The binder covers a mostly helical surface of a type II toxin-antitoxin system RelE/ParE family toxin from Corallococcus. Two target helices and the edge of a strand form a patch of aromatic and small residues, bordered by charged and polar side chains. All structures and binding outcomes here come from a predictive model, and none has been measured in an experiment.

Target sequence: MSQSSARNRLVLPYRVHYAPPAWREVGRMSSEAFEALQQTLARLAERSKTHDSVAGPARHRVEGHDLELVYEKDPRASTLTLLAVTRLG

Starting design, an 88-residue minibinder: SAEEEIVEALKNYSREEKEDFVEMAIALFMVARKKKLNDEQVKEVSEEIAVGDKELARAFYHAIKIALDRRLTVEEARLFLEKLLGLI

Predicted starting complex, target first:
Amino acid sequence: MSQSSARNRLVLPYRVHYAPPAWREVGRMSSEAFEALQQTLARLAERSKTHDSVAGPARHRVEGHDLELVYEKDPRASTLTLLAVTRLG
Amino acid sequence: SAEEEIVEALKNYSREEKEDFVEMAIALFMVARKKKLNDEQVKEVSEEIAVGDKELARAFYHAIKIALDRRLTVEEARLFLEKLLGLI
């Protein structure tokens, strides 16, 4: 009983959603920036023991593309919402 | 037609609001193409971005489906929508 129950841990990534301001910025991106954004969001959407517990927005800088992301994870809903994208100078 | 439904949904929008629609539709199109979303998923995202506005959600859905079905590039899709809405 106890051995079989340990094998069923859920490891699915967070679903990514976009707030309207983020949608607008995504539509303005170059192909290269869009691909980097998608790779970064996929990585951020992975379940992590150290990064999944905090309510409220977080920031992440996309290296090499001068982008800063503001996002929020909701562990209960298993969603990652991209709230804003800022182009850095 | 799908094109007529887009135009009708946005008929009372300002130029700036139509420009915002185009930017958001292009973002949706890029995500839908990258993630290979099926019809149901495209409808879901269209409804999400429209925030409860059913007519606007249908306009987004039609815009993305036209671009996907016609295999448009991002540039072609943008030009298509801009012409459709009288922005160019």
């Amino acid at each position: 009983m106890s051995q079989s129950s340990a094998r069923n841990r859920l490891v699915l990534p967070y679903r990514v959603h976009y707030a309207p301001p983020a949608w607008r910025e995504v539509g303005r991106m170059s192909s290269e920036a869009f691909e980097a954004l998608q790779q970064t969001l996929a990585r951020l959407a992975e379940r992590s023991k150290t990064h999944d517990s905090v309510a409220g927005p977080a920031r992440h800088r996309v290296e090499g593309h001068d982008l800063e992301l503001v996002y929020e994870k909701d562990p209960r809903a298993s969603t990652l919402t991209l709230l804003a994208v800022t182009r850095l100078g | 037609s799908a094109e007529e439904e887009i135009v009708e949904a946005l008929k009372n929008y300002s130029r700036e609001e139509k420009e915002d629609f185009v930017e958001m539709a292009i973002a949706l199109f890029m995500v839908a193409r990258k993630k290979k979303l099926n019809d149901e998923q495209v409808k879901e995202v269209s409804e999400e971005i429209a925030v409860g506005d059913k007519e606007l959600a249908r306009a987004f859905y039609h815009a993305i489906k036209i671009a996907l079905d016609r295999r448009l590039t991002v540039e072609e899709a943008r030009l298509f929508l801009e012409k459709l809405l009288g922005l160019i």

In the starting design, binder helix 2 lies across target W23, R24, V26, G27 and F34. Binder helix 3 reaches target W23 and the strand around H17, while helix 5 meets the backbone of target G27. Each variant adds one mutation to the baseline, which is the best design so far and at first is the starting design.

## Variant 1: R78Y

R78Y is predicted to impair binding severely. In the baseline, R78 on binder helix 5 forms a hydrogen bond to the backbone of target G27. With tyrosine there, the model cannot place the binder reliably. Arginine's long, flexible side chain is well suited to reaching a backbone carbonyl, and a rigid ring probably cannot reproduce that geometry. The baseline keeps R78.

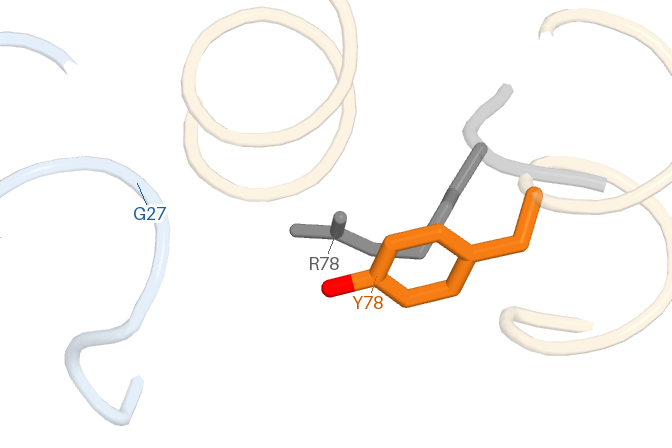
R78Y beside target G27, with the old side chain in gray, the new one in orange and the target in blue. Only one of the repeated predictions is pictured each time, with dashes for its possible hydrogen bonds; some don't hold up in repeat predictions, and the text doesn't count them.

## Variant 2: M30W

Predicted affinity falls sharply with M30W. The methionine, on binder helix 2, rests against target V26, G27 and F34, whereas the tryptophan variant has no dependable binding position. Methionine can bend to fit a shallow hydrophobic surface, and the broad indole ring is probably too bulky for this one. The mutation is dropped.

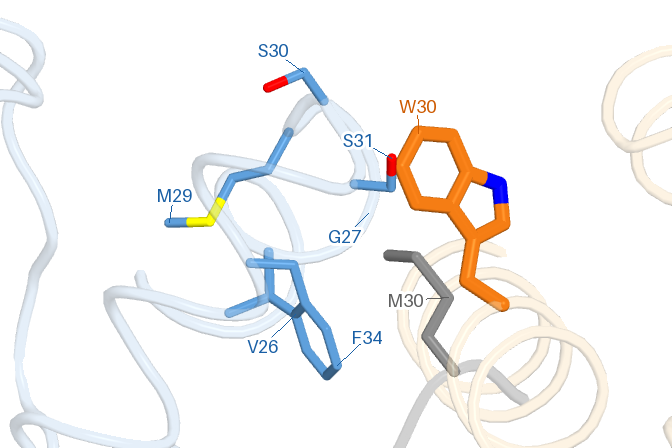
M30W among target residues including V26, G27 and F34.

## Variant 3: E48H

The E48H variant is much less likely to bind, by the model. E48 on binder helix 3 hydrogen-bonds to H17 on the target strand. The variant's placement is too uncertain to assign new contacts, but histidine is shorter and lacks the negative charge, so it may be a poor replacement for the carboxylate. E48 stays.

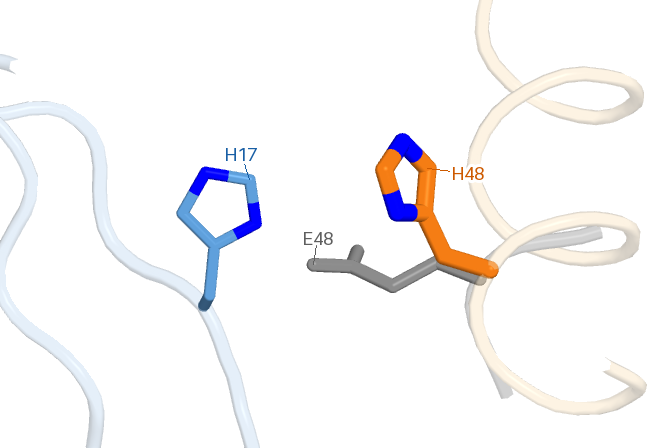
E48H near target H17, with the variant laid onto the baseline's pose.

## Variant 4: D20Y

D20Y is expected to reduce affinity. D20 on binder helix 2 lies against target R24, and after the mutation the model is unsure where the binder sits. A small acid complements the arginine's positive charge. Tyrosine both removes that charge and adds bulk, and this variant alone cannot separate the two effects. The baseline is unchanged.

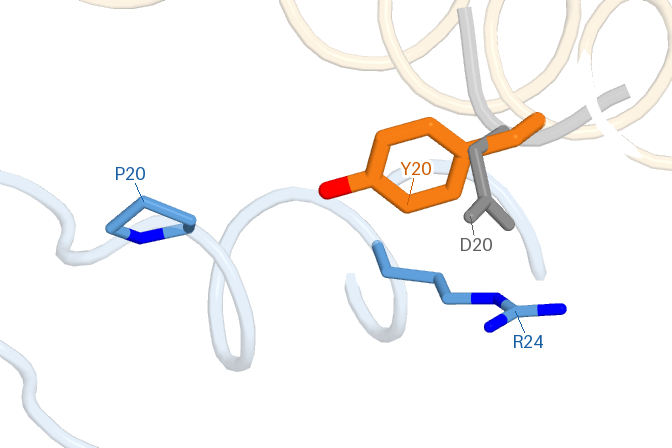
D20Y with target P20 and R24.

## Variant 5: I26L

I26L is predicted to be very harmful. I26 on binder helix 2 only grazes target G27, yet the leucine variant fails to settle into a clear binding arrangement. Leucine has the same size and branches farther from the backbone, which might disturb local packing, but the contacts do not explain so large an effect. Isoleucine is retained.

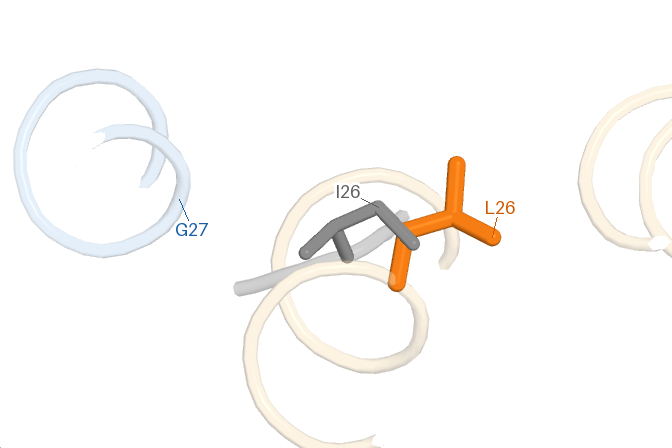
I26L next to target G27.

## Variant 6: M24I

With M24I, predicted affinity falls steeply. M24 on binder helix 2 lies along target R24, and the variant gives no trustworthy complex. An unbranched methionine can follow the aliphatic stem of an arginine. Isoleucine is shorter and wider near the backbone, so it may fit poorly despite being hydrophobic too. The mutation is not carried forward.

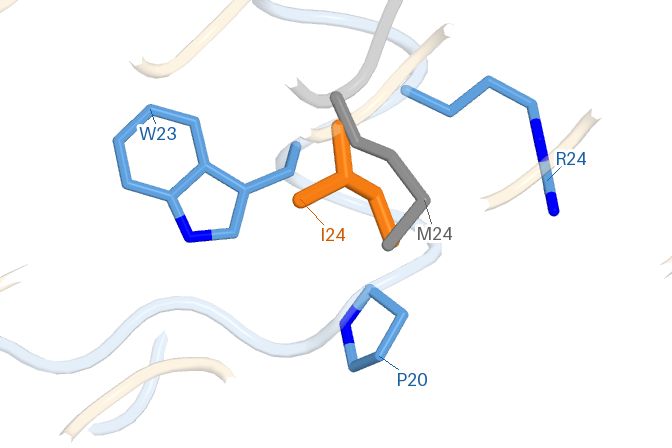
M24I with target P20, W23 and R24.

## Variant 7: E48R

E48R is expected to reduce affinity greatly. It replaces the binder glutamate that hydrogen-bonds to target H17, and the binder's position again becomes uncertain. Arginine reverses the charge and donates hydrogen bonds where glutamate accepts them. Together with E48H, this suggests that the site favors a carboxylate and that polarity alone is not enough. The baseline keeps E48.

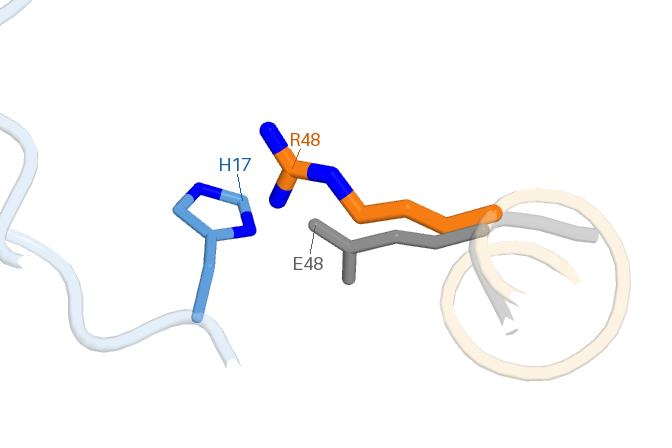
E48R near target H17, with the variant superimposed on the baseline's pose.

## Variant 8: K34Y

K34Y is predicted to improve binding. K34 on binder helix 2 contacts target F34 and Q38 and forms a salt bridge with target E35. Tyrosine keeps the contacts with F34 and Q38 and gives up the salt bridge. Its ring probably offers the target phenylalanine a broader packing surface, worth more here than the ion pair. This variant becomes the baseline.

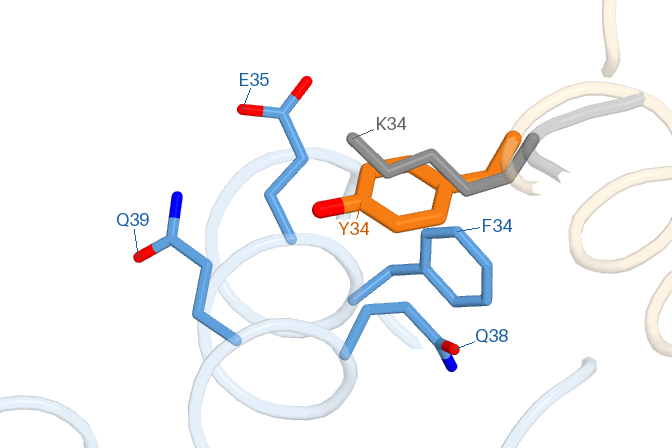
K34Y with target F34, E35, Q38 and Q39.

## Variant 9: R78I

The model rates the R78I variant as less likely to bind. The hydrogen bond from binder R78 to the backbone of target G27 disappears, and isoleucine finds no lasting contact in its place. Binder M30 also loses touch with target V26 and G27, suggesting that the arginine helps hold this region together. A new salt bridge between binder E23 and target R28 apparently does not compensate, and R78 stays.

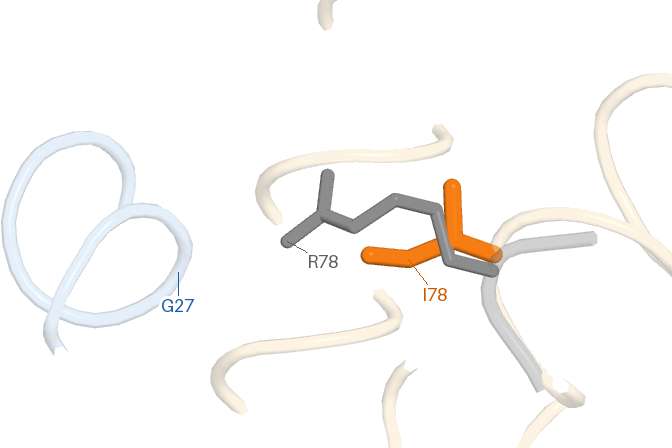
R78I beside target G27.

## Variant 10: M30S

M30S is predicted to impair binding. Binder M30 spans target V26, G27 and F34, while serine reaches only F34. The short, polar side chain probably leaves part of this hydrophobic surface uncovered. Taken with M30W, the result points to a site with limits on size in both directions. Methionine remains in the baseline.

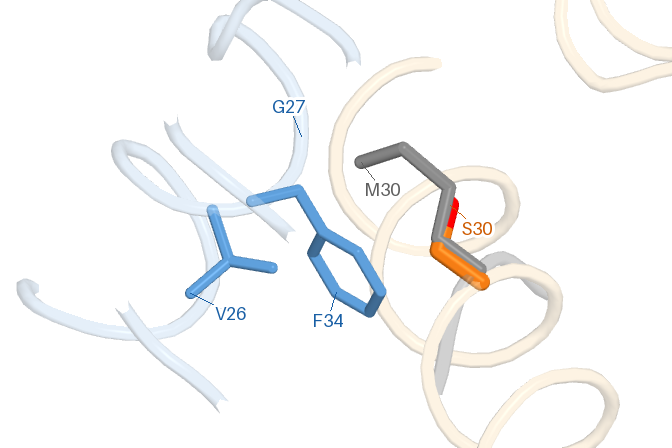
M30S with target V26, G27 and F34.

## Variant 11: E44L

E44L is predicted to be harmless, though it brings no gain. E44 on binder helix 3 forms a salt bridge with target R15 in the starting design, but has no persistent target contact in the current baseline. Leucine has none either, which may be why exchanging an acid for a hydrophobic residue matters so little. The baseline keeps E44.

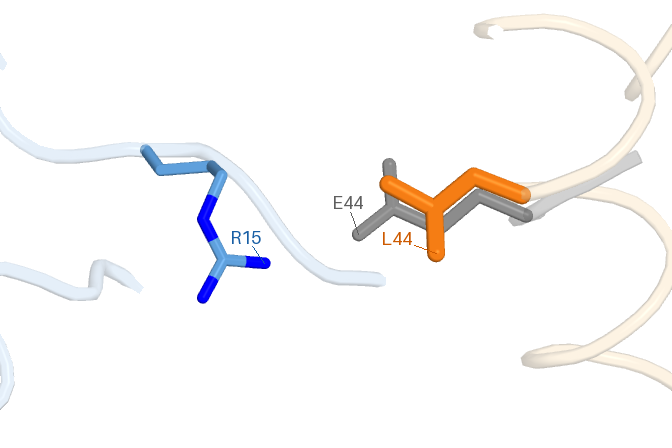
E44L near target R15.

## Variant 12: A27G

Predicted affinity rises sharply with A27G. A27 on binder helix 2 presses against target W23 and V26, whereas glycine only brushes those residues and target G27. Elsewhere, binder M24 gains contact with target W23 and binder E23 forms a salt bridge with target R28, although binder M30 loses target V26.

Glycine usually costs a helix some stability. Here, removing the methyl group may let the binder and target helices seat more closely, to the benefit of neighboring side chains. The new baseline carries K34Y and A27G.

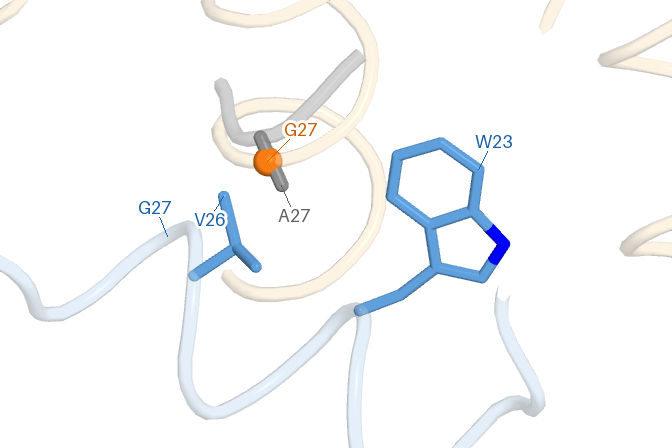
Binder mutation A27G facing target W23, V26 and G27.

## Variant 13: D20S

D20S leaves predicted affinity about level. In this baseline, binder D20 lies against target R24 and forms a salt bridge with it, while serine makes only glancing contact. The charge pair therefore seems dispensable. That makes bulk the likelier problem in D20Y, although that variant comes from a different baseline. D20 is retained.

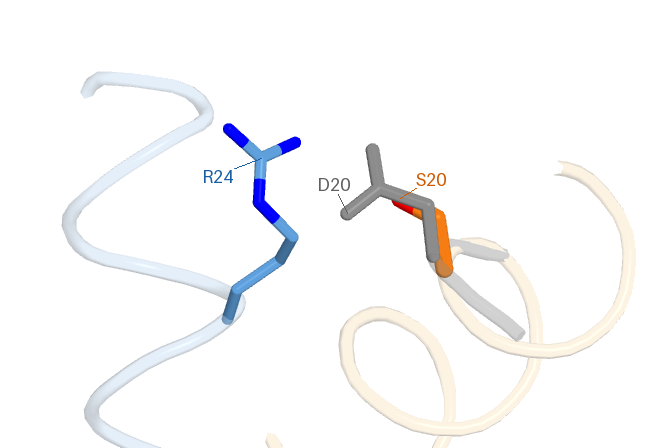
D20S beside target R24.

## Variant 14: M30T

M30T is predicted to be strongly harmful. Binder M30 now contacts target G27 and F34, and threonine keeps only F34. Farther along the helix, binder D20 and M24 both lose their packing against target R24. A short side chain that branches next to the backbone may shift how helix 2 sits, spreading the effect beyond the mutated site. The mutation is discarded.

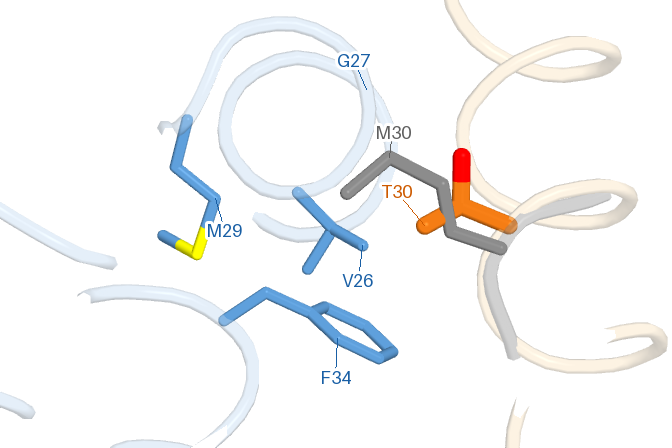
M30T with target V26, G27, M29 and F34.

## Variant 15: M30A

M30A is expected to reduce affinity. Like serine and threonine at this binder position, alanine touches target F34 but not target G27. Because alanine is nonpolar and favors helices, polarity or helix strain is unlikely to be the whole explanation for the small replacements. All seem to lack methionine's reach. The baseline keeps M30.

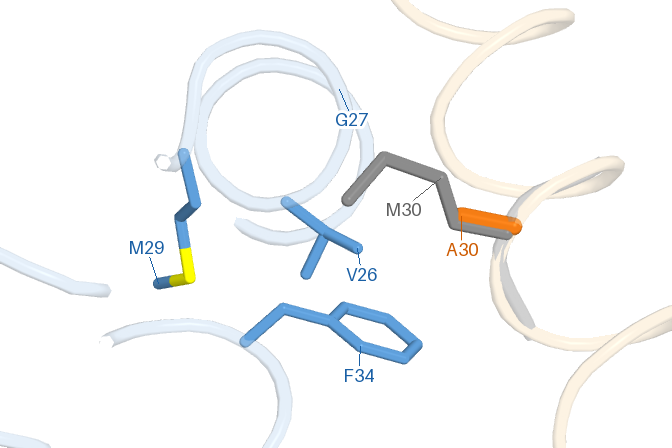
M30A with target V26, G27, M29 and F34.

## Variant 16: G27Y

With G27Y, the design is far less likely to bind, by the model. Binder G27 sits lightly against target W23, V26 and G27, and tyrosine leaves the complex without a well-defined arrangement. If even alanine crowds this spot, an aromatic ring would probably force the helices apart. Glycine stays.

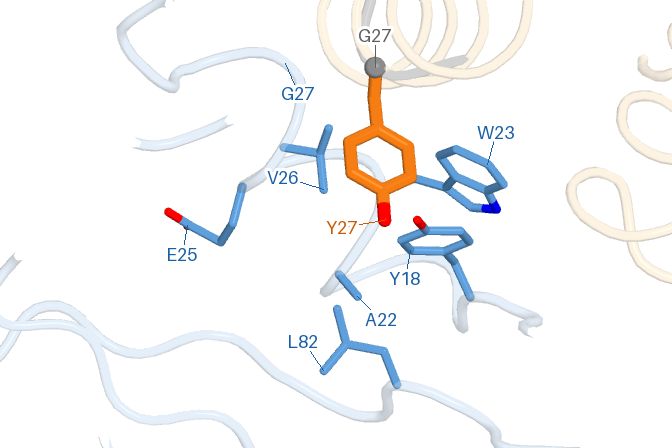
Binder mutation G27Y laid onto the baseline's pose, among target residues including Y18, W23, V26 and G27.

## Variant 17: I26V

I26V is predicted to be neutral. Binder I26 now rests against target G27, and valine preserves that contact. Both side chains branch at the beta carbon, unlike leucine, so shape near the backbone may matter more than length. The comparison is tentative because I26L comes from an earlier baseline. I26 is kept.

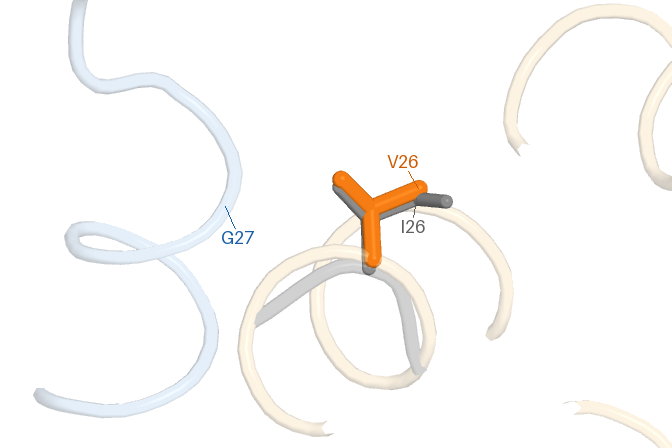
I26V next to target G27.

## Variant 18: L28G

L28G is expected to enhance affinity. L28 on binder helix 2 leans on target W23, which glycine hardly reaches. Binder E48, however, gains packing against target H17 and hydrogen bonds to target W23 and the backbone of target Y18. The salt bridge from binder E23 to target R28 is lost. Removing the leucine plausibly makes room for helix 3 to engage the tryptophan and the nearby strand more closely. L28G joins the baseline.

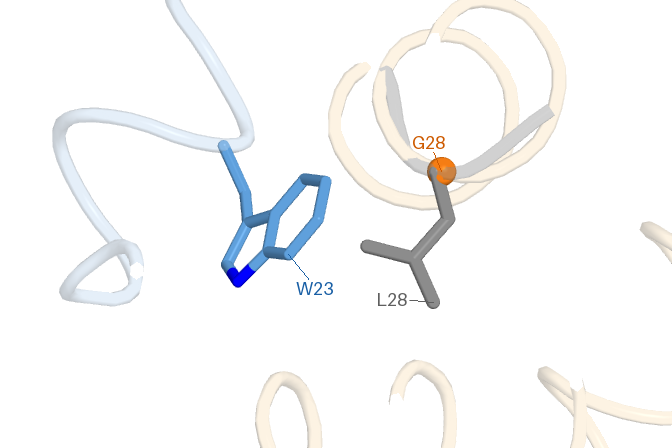
L28G beside target W23.

## The resulting design

The best design overall combines A27G, L28G and K34Y, and is predicted to be far more likely to bind than the starting design.

Final sequence: SAEEEIVEALKNYSREEKEDFVEMAIGGFMVARYKKLNDEQVKEVSEEIAVGDKELARAFYHAIKIALDRRLTVEEARLFLEKLLGLI

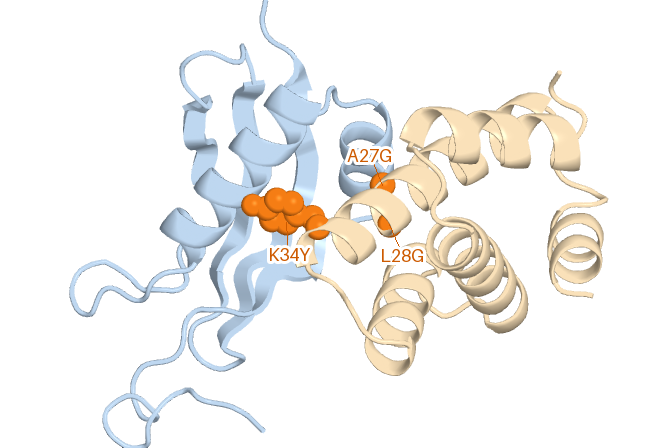
The whole final complex, with the target in pale blue, the binder in pale orange and the mutations A27G, L28G and K34Y marked by orange spheres.

## What this target wants from a binder

The model places the final design confidently, with target W23 at the center of the interface, surrounded by binder M24, V31, V45, E48 and I49. Binder M30, V31 and Y34 cover target F34, and V51 in a binder loop meets target P20. The roles of binder V31, V45, I49 and V51 rest on modelled contacts alone, since no variant changes them.

On binder helix 2, the predictions favor glycine at positions 27 and 28, flexible methionines at 24 and 30, tyrosine at 34 and probably a beta-branched residue at 26. On the other helices, they favor glutamate at 48, which hydrogen-bonds to target H17, W23 and the Y18 backbone, and arginine at 78, which reaches the backbone of target G27. Peripheral charges seem less important, as binder positions 20, 34 and 44 can each lose theirs without predicted harm.

The predictions argue against large aromatic residues at binder positions 20, 27 and 30, short side chains at 30, isoleucine at 24 and leucine at 26. They also disfavor every replacement tried for binder E48 and R78.